User: The target is an OB-fold putative lipoprotein from Klebsiella, possibly just one domain of it, and the site spans several strands and adjoining loops. The binder is an 86-residue minibinder.

Target: LFNKAMQTYSVAQFLQPFTLNPAKASSDYLGKWVKVRGVIVDIRRKSGIAGSYYFIVTMRDEQNKTDKRLTFNFGSHNSADVEALSNGSVATIVGQVHQVQDSTIPTLQNPKVVK

Starting binder: SNAEDIDLSKITIPEAIRVIRREFKEVSKVVKKSDSPRIKRLFQALRGLHDDAMRSYRSKNYDRLNFFAQEFVDKLKEIERLLAKE

How do they meet?

Reply: Every structure and binding change here is a computational prediction, not an observation. The binder's L8, I13, A16 and L65 gather around target I49. Its N66 hydrogen-bonds to target S52 and the I49 backbone, its F67 rests against target Y54, I56, N73 and T107, and its F68 meets target H98.

User: With that design as the reference, what does L49Y do?

Reply: Computed binding goes up. In helix 2, the binder's leucine has no lasting contact, whereas tyrosine hydrogen-bonds to target D102, probably thanks to its reach and hydroxyl. Binder A45 and K75 also engage D102, the latter through a salt bridge. This becomes the reference.

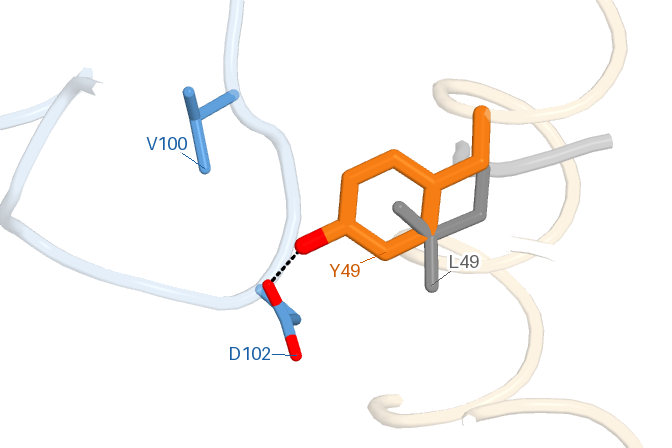
L49Y near target V100 and D102, with the old side chain gray, the new one orange and target residues blue. Dashes in these pictures mark polar contacts in a single prediction; the text follows the consensus of the predictions, so the two can differ.

User: What about R55Q+F67L+Q70W?

Reply: It is far inferior by the score, and the model cannot place it reliably. Binder R55 and Q70 only graze the target in the reference, so losing the well-embedded F67 ring is a plausible cause, though not an isolated one.

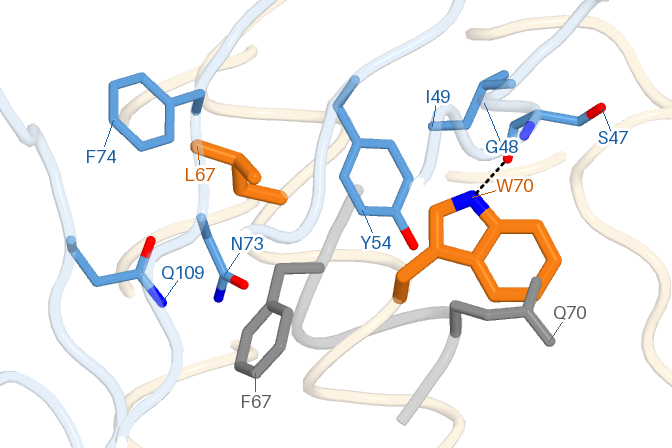
F67L and Q70W with target S47, Y54 and N73.

User: And I13T, in helix 1?

Reply: Computed binding hardly moves. The smaller, more polar threonine only brushes target I49, so the isoleucine's closer contact seems dispensable. The reference keeps I13.

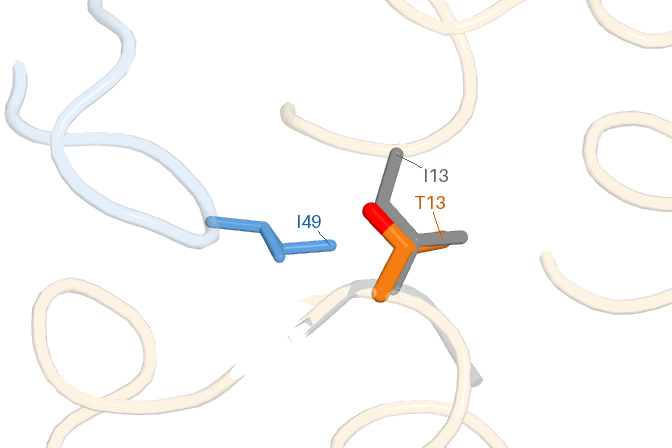
I13T beside target I49.

User: How does I11L+D63A+R64K fare?

Reply: It is superior by the score and becomes the reference. Binder loop residue 11 keeps its backbone hydrogen bond to target A50, and residue 64 still touches target Q109. In helix 3, A63 retains the backbone bond to target N73 but gives up the aspartate's contact with G75 and hydrogen bond to H77. Those losses don't explain the gain, and no single mutation can be credited.

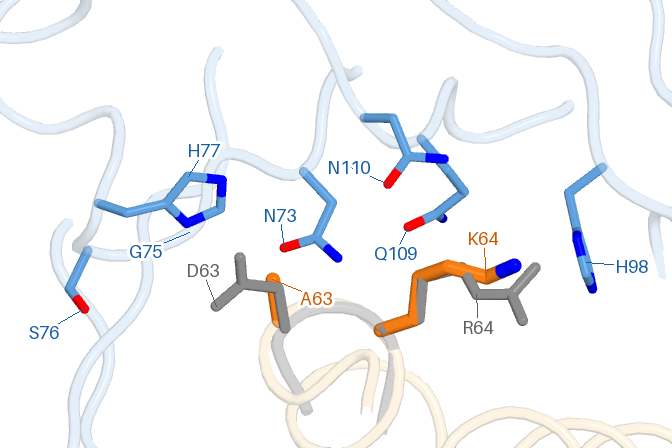
D63A and R64K with target N73, G75, H77 and Q109.

User: What does A69S change?

Reply: Computed binding stays level. Both small side chains in helix 3 just skim target I49, and the hydroxyl finds no target partner. The reference stands.

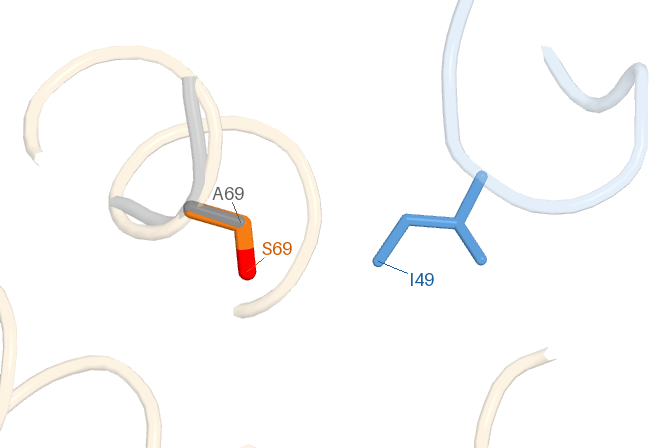
A69S beside target I49.

User: And F67W?

Reply: Computed binding goes down. Tryptophan meets the same target residues as phenylalanine, Y54, I56, N73 and T107, so the contacts don't show why. The larger ring may fit this partly hydrophobic patch less comfortably.

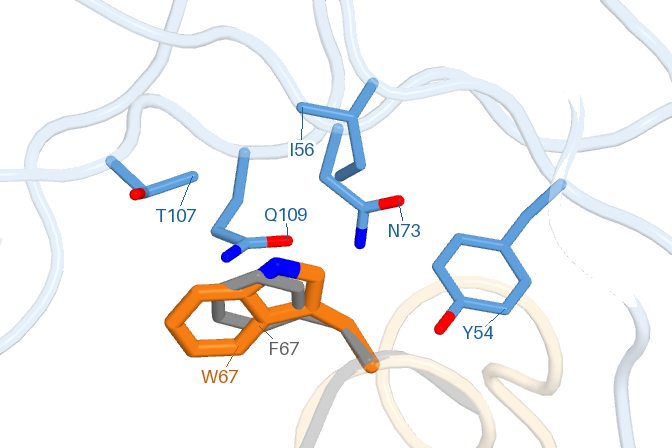
F67W among target Y54, I56, N73 and T107.

User: What happens with L42F+A63V+K75M?

Reply: This trial is inferior by the score. Binder residue 42 stays off the interface and V63 adds contact with target G75, but uncharged M75 loses the salt bridge to target D102. Binder Y49, which lies against target Q101 and D102 in the reference, loses Q101, and F67 loses target Y54. The missing charge pair may matter, but the effects are entangled.

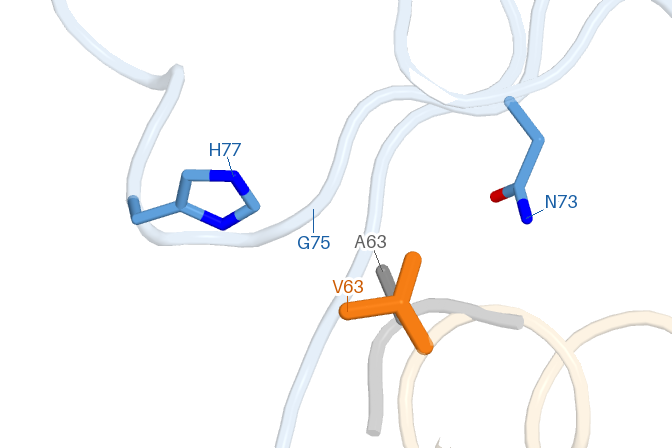
A63V near target N73, G75 and H77.

User: What of F43L?

Reply: The score rates it about equal. Neither side chain at this helix 2 position keeps contact with the target, and F43 stays.

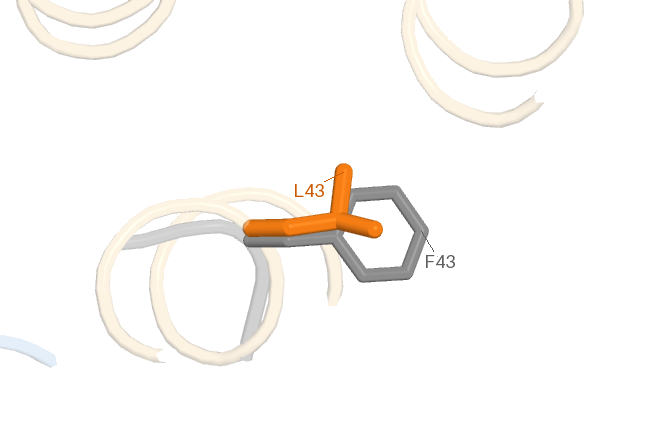
F43L, with no target residue close enough to draw.

User: How about L11Y+Y49R+F68L?

Reply: Computed binding goes down. Binder residue 11 keeps its backbone bond. R49 trades the tyrosine's contacts for target V100 and a hydrogen bond to the Q101 backbone. L68 still touches target H98, now joined by binder K64. However, binder D52 loses its packing against H98 and its hydrogen bond to Q101, and F67 loses target Y54. Removing two aromatic rings may unsettle this region, though neither is tested alone here.

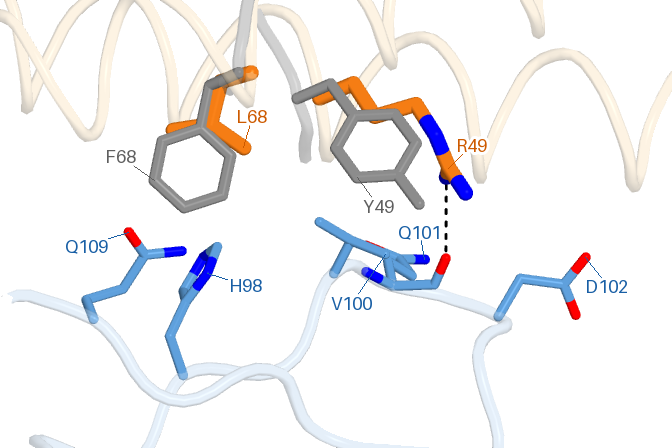
Y49R and F68L with target H98, V100, Q101 and D102.

User: And R38E+A69S+R81A?

Reply: Computed binding is essentially unchanged, so the reference holds. Binder positions 38 and 81 make no regular target contact, which may be why their charges matter little, and S69 again skims target I49.

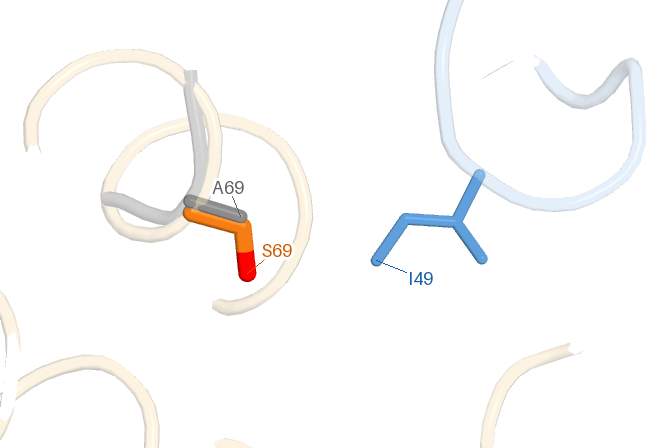
A69S, from this combination, near target I49.

User: What about K25A+Y57H+A69S?

Reply: It is comparable by the score and is not kept. Binder positions 25 and 57 remain outside the interface, and residue 69 remains at the fringe of target I49.

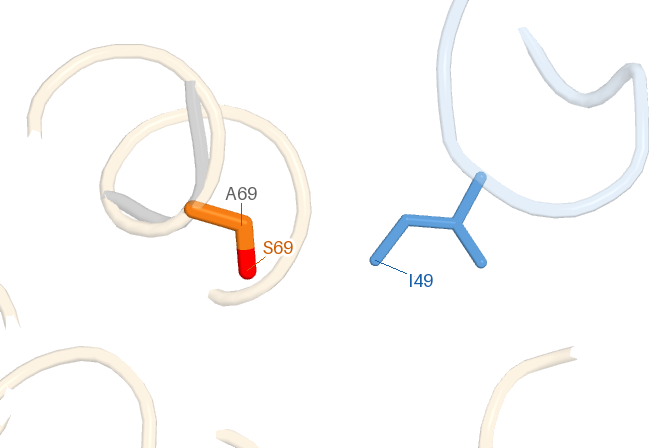
The A69S mutation next to target I49.

User: What does A45V do?

Reply: Computed binding holds steady. Like alanine, valine sits against target Q101 and D102. Binder F68 gains contact with target Q109 while the salt bridge from K75 to D102 disappears, so either the changes offset or that bridge is not essential. A45 stays.

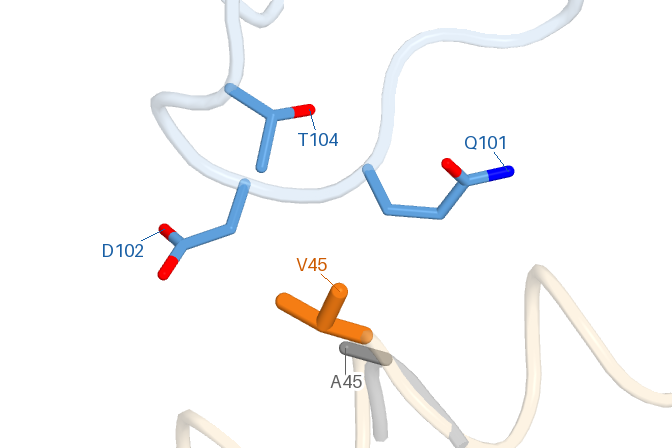
A45V by target Q101 and D102.

User: And L8H+S9L+F67L?

Reply: Computed binding goes down sharply, with no trustworthy binding arrangement. In the reference, binder L8 leans on target I49, and the backbones of L8 and S9 bond to target A50 and G51. Both trials containing F67L fare very poorly, which casts suspicion on it, but the loop mutations could contribute too.

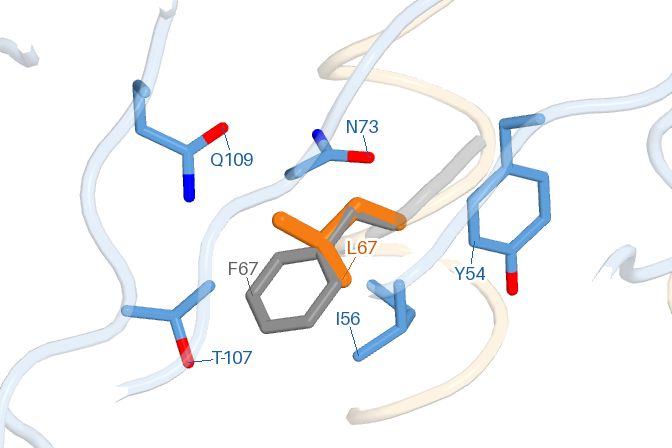
F67L overlaid on the earlier design's pose, with target Y54, I56, N73 and T107.

User: How does L11I+H50R+K64Q compare?

Reply: It is on a par by the score, leaving the reference in place. Binder I11 preserves the backbone bond, and residue 50 stays clear of the target. Q64 keeps target Q109 and adds a hydrogen bond to N110, while binder D52 lets go of target H98, possibly an even trade.

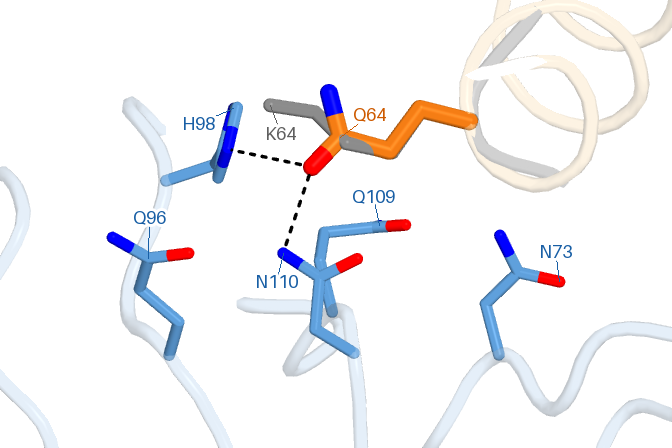
K64Q with target H98, Q109 and N110.

User: What about I13T+K64Q+N66D?

Reply: It is far inferior by the score. Binder T13 loosens on target I49, Q64 again bonds to target N110, and Y49 loses target Q101. D66 keeps the asparagine's contacts with target G48, I49, S52 and Y54, so contacts alone don't explain the drop. The other two mutations appear in neutral trials, making N66D the suspect: a charge may be costly in so enclosed a spot.

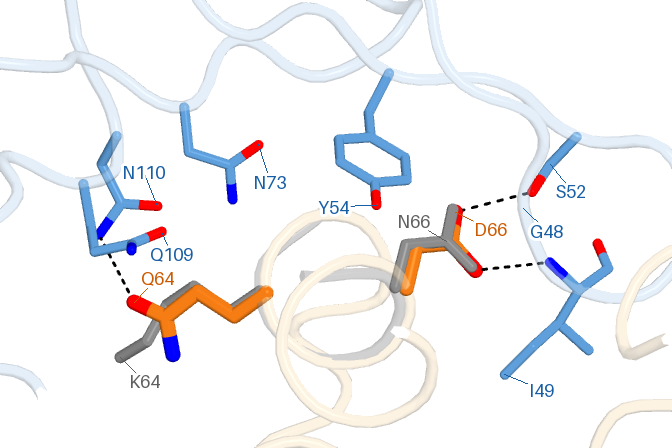
N66D and K64Q with target G48, I49, S52, Y54 and N110.

User: And L42A?

Reply: Computed binding shows no real shift. Neither leucine nor alanine engages the target from this helix 2 position, and L42 stays.

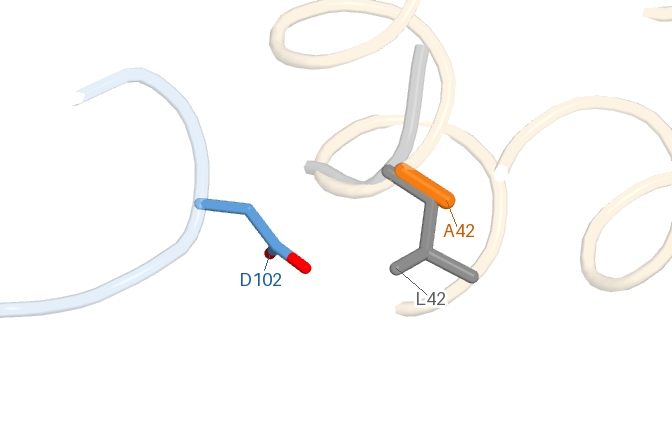
L42A with target D102.

User: What happens with F68I?

Reply: Computed binding goes down. Isoleucine still touches target H98, binder K64 gains contact there, and binder Y49 bonds to the target's Q101 backbone. But binder D52 loses both its hydrogen bond and its packing with H98. A flat ring probably suits the histidine better, consistent with the earlier F68L combination.

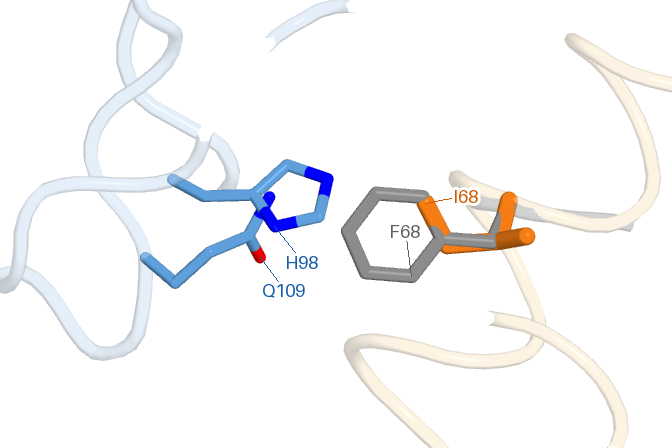
F68I beside target H98 and Q109.

User: And L11E+L42E+L65F?

Reply: It is inferior by the score, by a wide margin, and no dependable pose emerges. In the reference, binder L11 bonds through its backbone to target A50, L42 is off the interface, and L65 touches target I49. Phenylalanine could crowd I49, or the glutamates could disturb the binder's fold; the trial cannot say which.

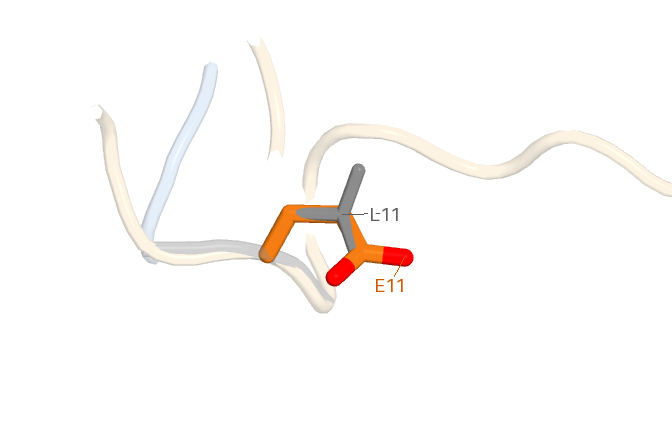
L11E, with no target residue near enough to show.

User: Which design is best overall?

Reply: The one carrying L49Y and I11L+D63A+R64K, whose predicted binding is far better than the start's, with a confidently modelled interface.

Final binder: SNAEDIDLSKLTIPEAIRVIRREFKEVSKVVKKSDSPRIKRLFQALRGYHDDAMRSYRSKNYAKLNFFAQEFVDKLKEIERLLAKE

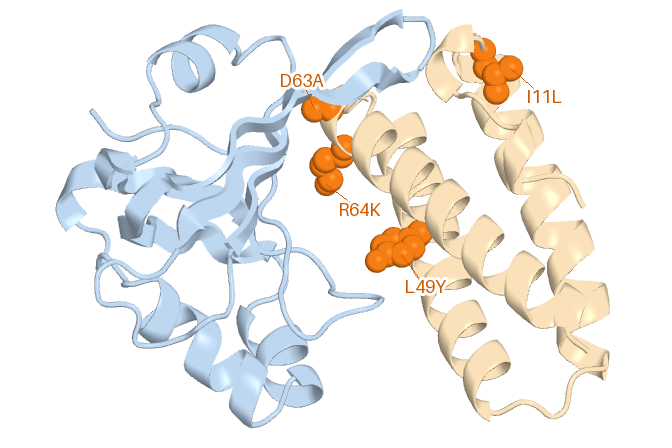
The whole final complex, target pale blue and binder pale orange, with side chains that differ from the start as orange spheres.

User: So what does this target want from a binder?

Reply: The predictions favor phenylalanine at binder position 67, against target Y54, I56, N73 and T107, and another at 68, against target H98. They favor tyrosine at 49 beside target Q101 and D102, supported by binder D52 and K75. Around target I49, the best design has hydrophobic L8 and L65, a neutral hydrogen-bonding N66, and loop backbone bonds to target A50 and G51. Alanine at 63 and lysine at 64 are favored as part of a set, while binder positions 13, 45 and 69 tolerate the modest changes tried.

The predictions argue against tryptophan at 67 and isoleucine at 68. Less certainly, since these appear only in combinations, they also disfavor leucine at 67 and a negative charge at 66.